# Mutating an antibody Fv against a DUF343 protein

The target was a DUF343-containing protein from Planctomycetota.

Target sequence: MITPDILPILRCPSNGGQLTLADESLIQRVNQAIRDGNARDQLDERVTDPIEGGLINSPADRLYPIRGGIPTLIVDEAIGLTGISEAE

Starting Fv, with VH and VL each numbered sequentially: VH: QVQLVQSGAEVKKPGASVKVSCKASGYTFTNSYMHWVRQAPGQRLEWMGDINPKDGETGYNQKFKGRVTITRDTSASTAYMELSSLRSEDTAVYYCARRGKGGLSSWGQGTLVTVSS VL: DIVMTQSPLSLPVTPGEPASISCRSRQSGLAPLLQQALAWYLQKPGQSPQLLIYKLSNRASGVPDRFSGSGSGTDFTLKISRVEAEDVGVYYCFQQLLIPFTFGGGTKLEIK

The predicted pose of the binder on its target:
Amino acid sequence: MITPDILPILRCPSNGGQLTLADESLIQRVNQAIRDGNARDQLDERVTDPIEGGLINSPADRLYPIRGGIPTLIVDEAIGLTGISEAE
Amino acid sequence: QVQLVQSGAEVKKPGASVKVSCKASGYTFTNSYMHWVRQAPGQRLEWMGDINPKDGETGYNQKFKGRVTITRDTSASTAYMELSSLRSEDTAVYYCARRGKGGLSSWGQGTLVTVSS
Amino acid sequence: DIVMTQSPLSLPVTPGEPASISCRSRQSGLAPLLQQALAWYLQKPGQSPQLLIYKLSNRASGVPDRFSGSGSGTDFTLKISRVEAEDVGVYYCFQQLLIPFTFGGGTKLEIK
């Protein structure tokens, strides 16, 4: 379980970068991309399930989804943020 | 071909500082975290910290309690590690290493720092 | 700090025989995440470390297929199916999940 005291020392399994919580605006943009069929994971497969939150890596190129309060820190399931984060 | 070339060996007295450089080539310098790892004679490898060269954010091993400072110069594709208030137990080989897809895939040649009175 | 405990500390091996090196953590609540961040390095005499295995079981580029990594829970294993003279050196496991990132104590592989 990822707790608030672990998050500051936790590193992204993909690039080793720092992880931060996605803000509400980014969550809304990611969920819109999911609804529009435009969200892809790292295997280039369409993401179909909405998210309740996310952990973003530095430099914010991918998001690890949080669903049901449970973060998915699985490299292949991370949602690509290219095109989504640029819409800011 | 990725290369990390470090500055030469140094001899320091206790209480001094040392700054080791690591010049990178063969990849886009700002796309990969740069790490610093040291190894005292006969001892295990010890992670000191890292830097994201894109924005300069660092992570440190708190064992060093602010004695270590990691920086970079993006225009020179070079990372730096400075260790202050040197002690004899800081005698070690200091390595820079680039984070690849899942590990430290490229390593510098090492810089021996000897701290003696 | 996550402590990575390696065994054995010294491993004399007859050429052509298999070798097995163990690395263990007590962070069982983080086991699935730790497995994704587990790497193995070889430091040959007089050389910089080189990456052998990342993300538990993936061989780095150029690493022969006689090297394999595996794990169950927080127990991790590096195996060499057939040891060769060039395999001599010190093997380290390494976790890249929580800072400070930590190496195991090392296993020195020697030809006997």
């Amino acid at each position: 379980m990822i707790t608030p005291d672990i998050l500051p020392i936790l590193r992204c399994p993909s690039n080793g970068g720092q992880l931060t919580l996605a803000d509400e605006s980014l969550i809304q943009r990611v969920n819109q991309a999911i609804r529009d069929g435009n969200a892809r994971d790292q295997l280039d497969e369409r993401v179909t399930d909405p998210i309740e939150g996310g952990l973003i890596n530095s430099p914010a190129d991918r998001l690890y989804p949080i669903r049901g309060g449970i973060p998915t820190l699985i490299v292949d399931e991370a949602i690509g943020l290219t095109g989504i984060s640029e819409a800011e | 071909q990725v290369q990390l070339v470090q500055s030469g060996a140094e001899v320091k007295k206790p209480g001094a500082s040392v700054k080791v450089s690591c010049k990178a080539s063969g990849y886009t310098f700002t796309n990969s975290y740069m790490h610093w790892v040291r190894q005292a004679p006969g001892q295990r490898l010890e992670w000191m910290g890292d830097i994201n060269p894109k924005d300069g954010e660092t992570g440190y091993n708190q064992k060093f309690k602010g004695r270590v400072t990691i920086t970079r110069d993006t225009s020179a594709s070079t990372a730096y590690m400075e260790l202050s208030s040197l002690r004899s137990e800081d005698t070690a080989v200091y390595y820079c290493a680039r984070r690849g897809k899942g590990g430290l895939s490229s390593w510098g040649q090492g810089t021996l720092v000897t701290v003696s009175s | 700090d996550i402590v990575m405990t390696q065994s054995p500390l010294s491993l004399p091996v007859t050429p052509g025989e298999p070798a097995s090196i163990s690395c263990r953590s007590r962070q069982s609540g983080l086991a699935p995440l730790l497995q994704q961040a587990l790497a193995w390095y070889l430091q040959k005499p007089g050389q910089s470390p080189q990456l052998l295995i990342y993300k538990l079981s993936n061989r780095a580029s150029g690493v022969p297929d006689r090297f394999s990594g595996s794990g169950s829970g927080t127990d991790f294993t590096l195996k060499i199916s057939r040891v060769e003279a060039e395999d001599v050196g010190v093997y380290y496991c390494f976790q890249q999940l929580l800072i400070p990132f930590t190496f195991g104590g090392g296993t020195k592989l020697e030809i006997k």

Every structure and binding effect described here was predicted by computation, not measured.

## The VH loops and CDR-L3

Round 1 made VH Y33I + VH G59A in the starting design. VH Tyr33, in CDR-H1, lay against target Gly17, while VH Gly59, in CDR-H2, grazed target Arg11. The pair was predicted to impair binding and was dropped. VH Ile33 touched target Gly16 instead, and VH Ala59 remained marginal. A flat ring probably covers this exposed glycine backbone better than a branched side chain, though the alanine may also have contributed.

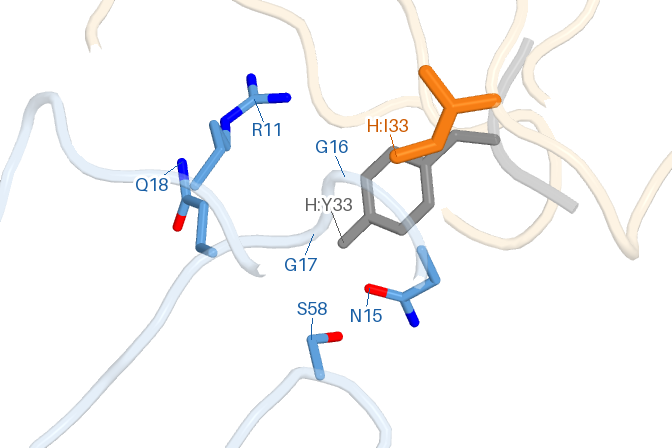
VH Y33I near target Gly16 and Gly17, with the old side chain in gray, the new one in orange and target residues in blue. The close-ups each come from a single predicted structure, whose polar contacts are dashed; the discussion ignores those that don't recur across predictions.

Round 2 tried VH N52D + VL I99P. VH Asn52, in CDR-H2, had only slight contact with target Ser58. VL Ile99, in CDR-L3, packed against target Ile9 and Arg11 and made a main-chain hydrogen bond with that isoleucine. Computed binding went down sharply, and the starting design stayed. No reliable bound structure emerged. Proline lacks a backbone NH and restricts loop shape, so it plausibly broke the backbone pairing, but its effect was not isolated.

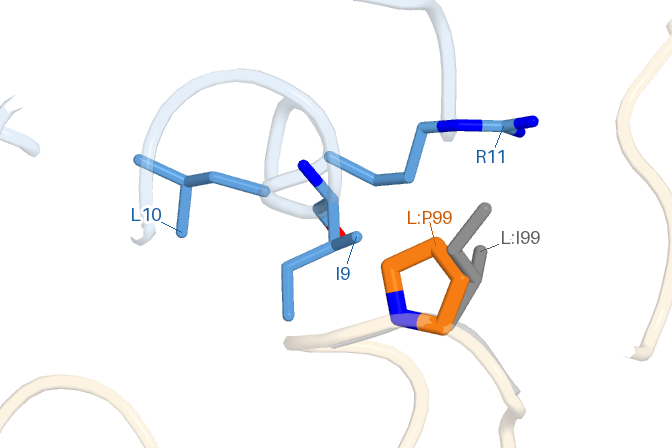
VL I99P overlaid on the earlier design's pose, beside target Ile9, Leu10 and Arg11.

In round 3, VH G59N + VL I99V replaced the glycine at the fringe of target Arg11 and the isoleucine paired with target Ile9. This was predicted to be strongly deleterious and was set aside. The Fv could not be placed with confidence. Valine can still make backbone hydrogen bonds, so reduced side-chain reach, or crowding by the asparagine, seemed a likelier cause.

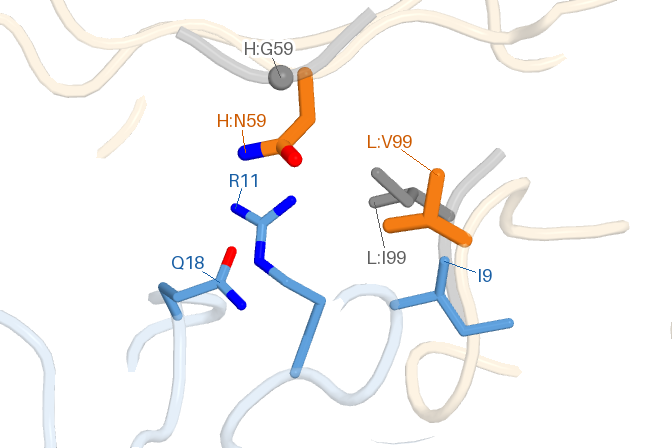
VL I99V and VH G59N with target Ile9, Arg11 and Gln18.

Round 4 combined VH Y33D + VH D55Y, changing the ring over target Gly17 and a CDR-H2 aspartate that just brushed target Ser58. The variant was far inferior to the starting design by the score, and its binding geometry was uncertain. Aspartate may have covered the glycine poorly while being costly to bury, although the added bulk at VH 55 could also have mattered.

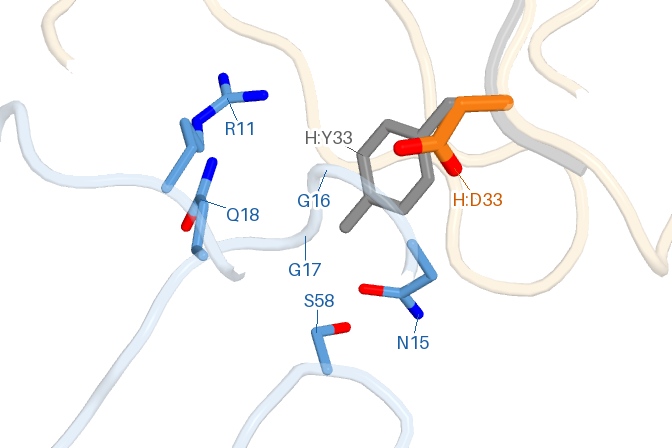
VH Y33D superimposed on the earlier pose, near target Gly16, Gly17 and Gln18.

## CDR-H3 and the target loop around Ser14

Round 5 introduced VH R99P + VL L98F. VH Arg99, in CDR-H3, hydrogen-bonded to the backbone of target Pro13 and Ser14 and leaned on target Asn15. VL Leu98, in CDR-L3, sat against target Ile9 and Leu10. These mutations were expected to hurt binding badly, and neither was kept. There was no trustworthy complex to inspect. Proline could not have supplied arginine's hydrogen bonds, and phenylalanine may have fitted the aliphatic patch poorly.

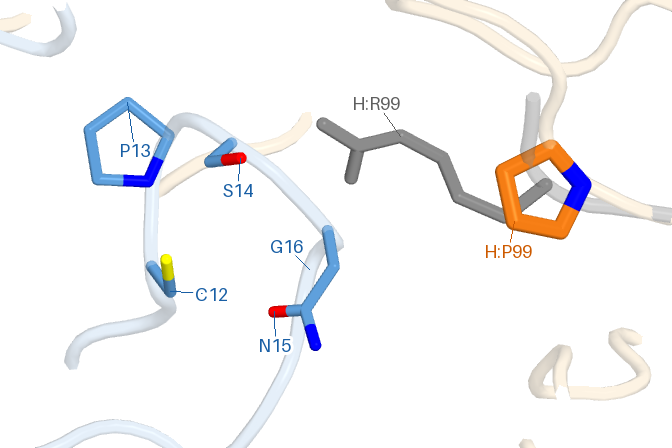
VH R99P laid onto the earlier pose, alongside target Pro13, Ser14 and Asn15.

Round 6 tested VH R99W + VL I99L, replacing the same loop-binding arginine and the isoleucine against target Ile9 and Arg11. The pair was predicted to improve binding and became the best design so far. VH Trp99 hydrogen-bonded to the backbone of target Ser14 and spread across Ser14, Asn15 and Gly16, giving up the bond to Pro13. VL Leu99 preserved the isoleucine's contacts, and VH Tyr33 gained a hydrogen bond to the backbone of target Gln18. An indole offers both a broad face and an NH donor, which probably suited this loop of small residues, but the leucine may have shared the credit.

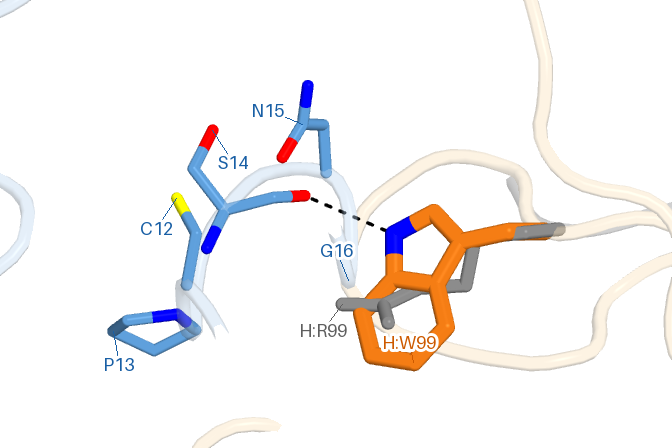
VH R99W with the target stretch from Cys12 to Gly16.

Round 7 added VH Y33W + VL L33S to that design. VH Tyr33 had been contacting target Gly17 and the Gln18 backbone, while VL Leu33, in CDR-L1, rested on target Ile2 and Leu73. Computed binding went up, and both mutations were carried forward. VH Trp33 covered target Arg11, Gly17 and Gln18, and VL Ser33 exchanged hydrophobic packing for a hydrogen bond to the backbone of target Leu73. The tyrosine's hydrogen bond disappeared, as did one from VH Asn52 to target Ser58. Wider aromatic coverage, the serine's bond or both presumably outweighed those losses.

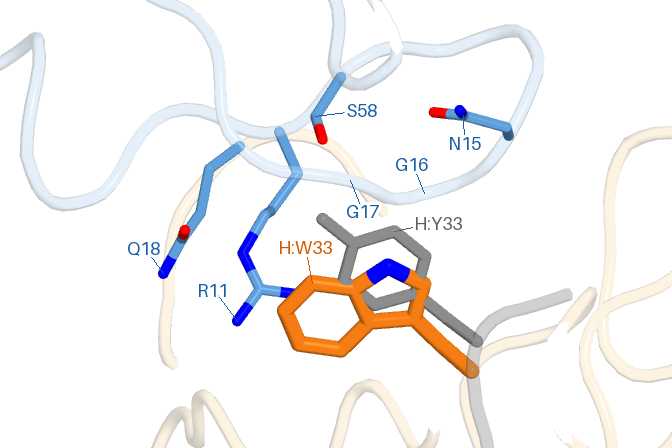
VH Y33W next to target Arg11, Gly17 and Gln18.

## Around target Arg11 and its neighbors

For round 8, VH G59S + VH G102T put side chains on two glycines, the first skimming target Arg11 and the second, in CDR-H3, skimming target Pro13 and Ser14. The result was inferior by the score, so the round 7 design stood. VH Ser59 formed a hydrogen bond with target Arg11, but VH Thr102 found no lasting contact and VH Trp99 lost its packing against target Ser14. The threonine may have distorted CDR-H3, costing more than the new bond returned.

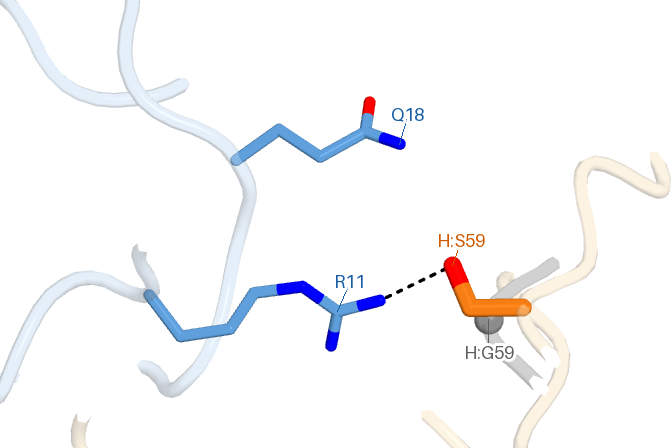
VH G59S beside target Arg11 and Gln18.

Round 9 made VL L98Q + VL L99P. VL Leu98 had covered target Ile9 and Leu10, and VL Leu99 had paired with the Ile9 backbone while touching Ile9 and Arg11. The change was predicted to impair binding severely and was discarded. With no dependable pose, the cause could only be inferred: glutamine brought a polar group to a greasy patch, and proline again removed a backbone donor.

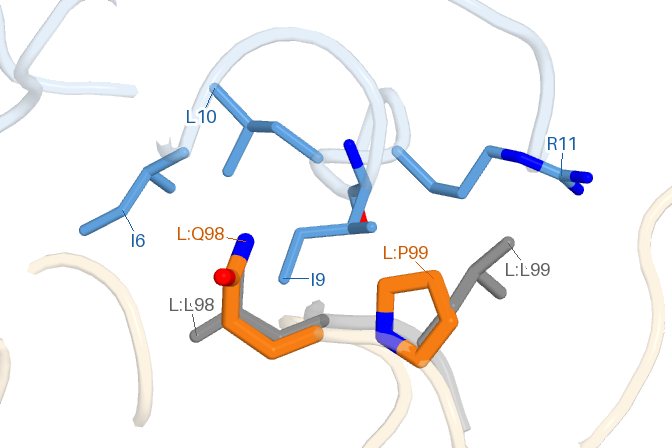
VL L98Q and VL L99P overlaid on the earlier pose, with target Ile6, Ile9, Leu10 and Arg11.

Round 10 stayed in CDR-L3 with VL L99F + VL F101M. Both old side chains lay against target Arg11, and the leucine also engaged target Ile9. Computed binding fell far below that of the best design so far, and the model settled on no convincing complex. A ring might have been too bulky at VL 99, while methionine at VL 101 lacked the flat face that often suits an arginine.

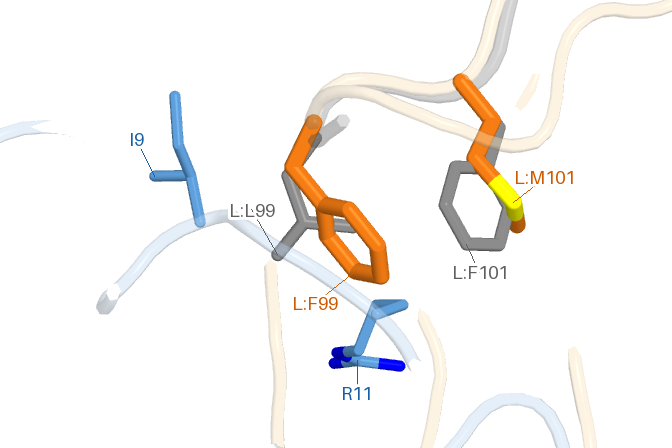
VL L99F and VL F101M near target Ile9 and Arg11.

In round 11, VH W33Y + VH W99Q exchanged the tryptophan over target Arg11, Gly17 and Gln18 and the one over target Ser14 to Gly16. This was expected to hurt binding greatly, so both tryptophans stayed. VH Tyr33 resumed its earlier contacts, but VH Gln99 touched only target Asn15. Although VH Gly102 gained a main-chain bond with target Ser14, VL Ser33 lost its bond to target Leu73 and VL Lys55 lost a salt bridge with target Asp76. Thinner coverage of the loop was a likely cause, with effects apparently reaching into VL.

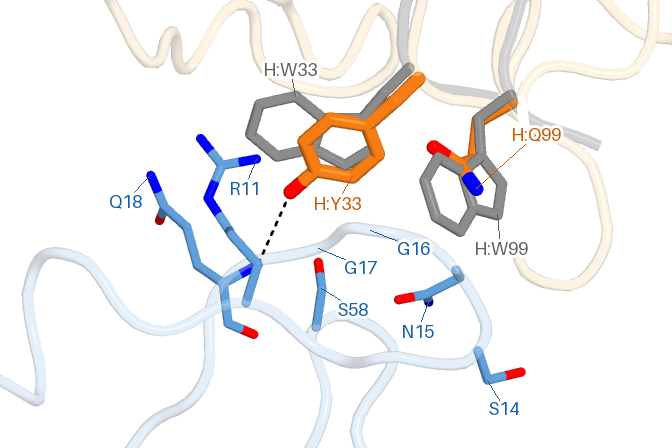
VH W33Y and VH W99Q with target Arg11 and Ser14 through Gln18.

## The VL loops and the adjoining VH surface

Round 12 tried VL S33L + VL L97R. VL Ser33 had bonded to the backbone of target Leu73, while VL Leu97, in CDR-L3, touched target Leu10 and paired backbone to backbone with target Arg11. The combination was predicted to be beneficial and became the best design so far. VL Arg97 kept the leucine's contacts, reached target Pro13 and Leu73, and added a hydrogen bond to the Arg11 backbone. The restored VL Leu33 now lay on target Pro71. Meanwhile, VL Gln36 lost its contact with target Pro13 and its bond to target Val75, and VL Lys55 also left that valine. Arginine's long stem and hydrogen-bonding tip offered a plausible explanation, though it was not tested alone.

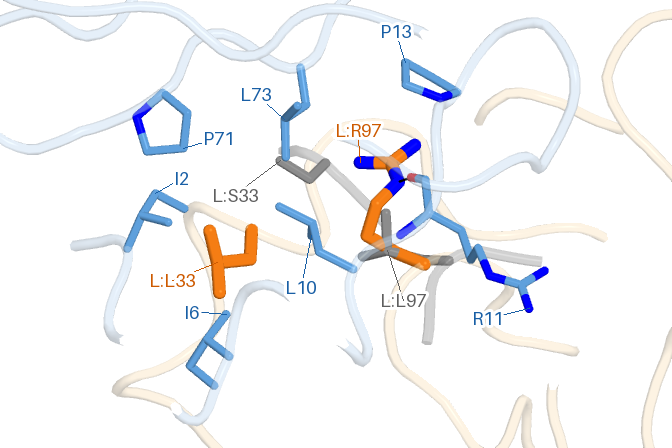
VL L97R and VL S33L among target Leu10, Arg11, Pro13, Pro71 and Leu73.

Round 13 applied VH E57D + VL F101L. VH Glu57, in CDR-H2, had rested against target Gln18, and VL Phe101 against target Arg11. By the score, the variant was much inferior, and it was not kept. VH Asp57 hydrogen-bonded to target Gln18 and VL Pro32 picked up target Ile70, but VL Leu101 had no consistent target contact and VH Trp33 slipped off Gln18. Losing the ring beside the target's arginine was the likeliest cost, in line with round 10, although another mutation accompanied it both times.

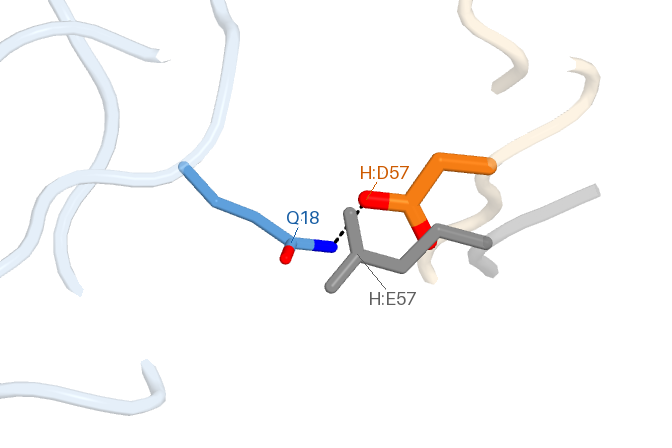
VH E57D beside target Gln18.

Round 14 paired VH G102S + VL R97Y. The glycine had lightly touched target Pro13 and Ser14, and the arginine had spanned target Leu10, Arg11, Pro13 and Leu73. Computed binding dropped steeply, leaving the round 12 design in place. VH Ser102 remained peripheral, while VL Tyr97 retained only the main-chain bond with target Arg11. VH Trp33 and VH Glu57 both lost target Gln18, and VL Leu33 shifted from target Pro71 to Leu73. New bonds from VH Trp33 to the backbone of target Ser58 and from VL Gln36 to that of target Val75 evidently did not compensate. A rigid ring at VL 97 probably could not follow the surface as leucine or arginine had.

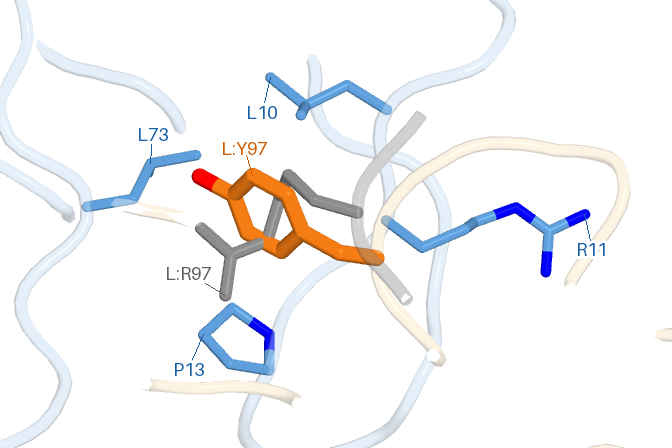
VL R97Y with target Leu10, Arg11, Pro13 and Leu73.

Round 15 made VH W99Q + VL L99V, replacing the indole on target Ser14 to Gly16 and the leucine on target Ile9 and Arg11. The pair was predicted to be highly deleterious and was rejected. It yielded no well-defined complex, so contacts could not explain the result. Each new residue had already appeared in an unfavorable pair, suggesting that these sites needed larger side chains.

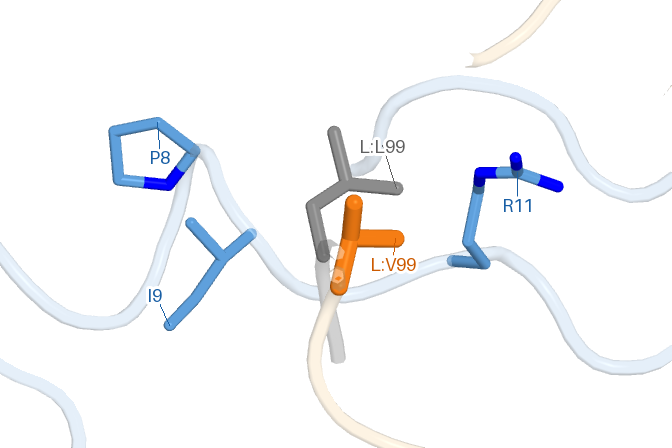
VL L99V near target Pro8, Ile9 and Arg11.

## The interface as a whole

The best design overall came from round 12 and was far superior to the start by the score, with a confidently predicted interface. It carried VH Y33W + VH R99W + VL L97R + VL I99L, with VL 33 back at its original leucine.

Final Fv: VH: QVQLVQSGAEVKKPGASVKVSCKASGYTFTNSWMHWVRQAPGQRLEWMGDINPKDGETGYNQKFKGRVTITRDTSASTAYMELSSLRSEDTAVYYCARWGKGGLSSWGQGTLVTVSS VL: DIVMTQSPLSLPVTPGEPASISCRSRQSGLAPLLQQALAWYLQKPGQSPQLLIYKLSNRASGVPDRFSGSGSGTDFTLKISRVEAEDVGVYYCFQQRLLPFTFGGGTKLEIK

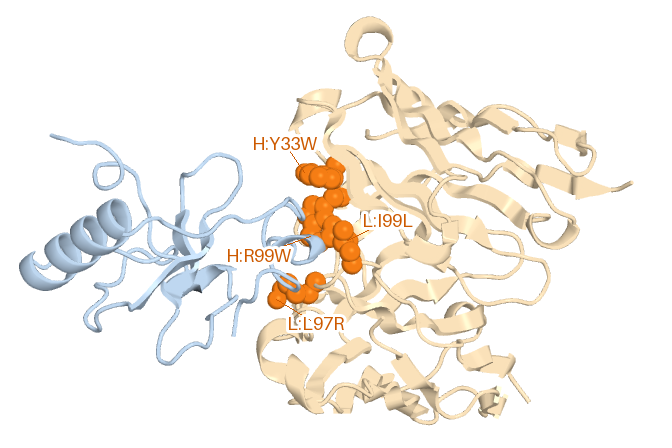
The whole final complex, with the target in pale blue, the binder in pale orange and side chains that differ from the start as orange spheres.

The predictions favored broad aromatic side chains over the target loop from Ser14 to Gln18, with tryptophan at both VH 33 and VH 99. Around target Arg11, they favored keeping the ring of VL Phe101, alongside a salt bridge from VH Asp50, which was never varied. In CDR-L3, the preferred arrangement was a long, flexible arginine at VL 97 and leucines at VL 98 and 99 over target Ile9 and Leu10, with backbone pairing to target Ile9 and Arg11 intact. At the edges, VH Glu57 met target Gln18, VL Gln35 and Gln36 met target Ile74, and VL 33 accommodated either leucine or serine.

Because mutations always came in pairs, advice on any single position remained an inference. With that limit, the predictions favored avoiding proline at VH 99, proline, valine or phenylalanine at VL 99, phenylalanine or glutamine at VL 98, and tyrosine at VL 97. They also favored leaving VH Gly59 and Gly102 alone, and not trading the rings at VH 33, VH 99 and VL 101 for smaller side chains.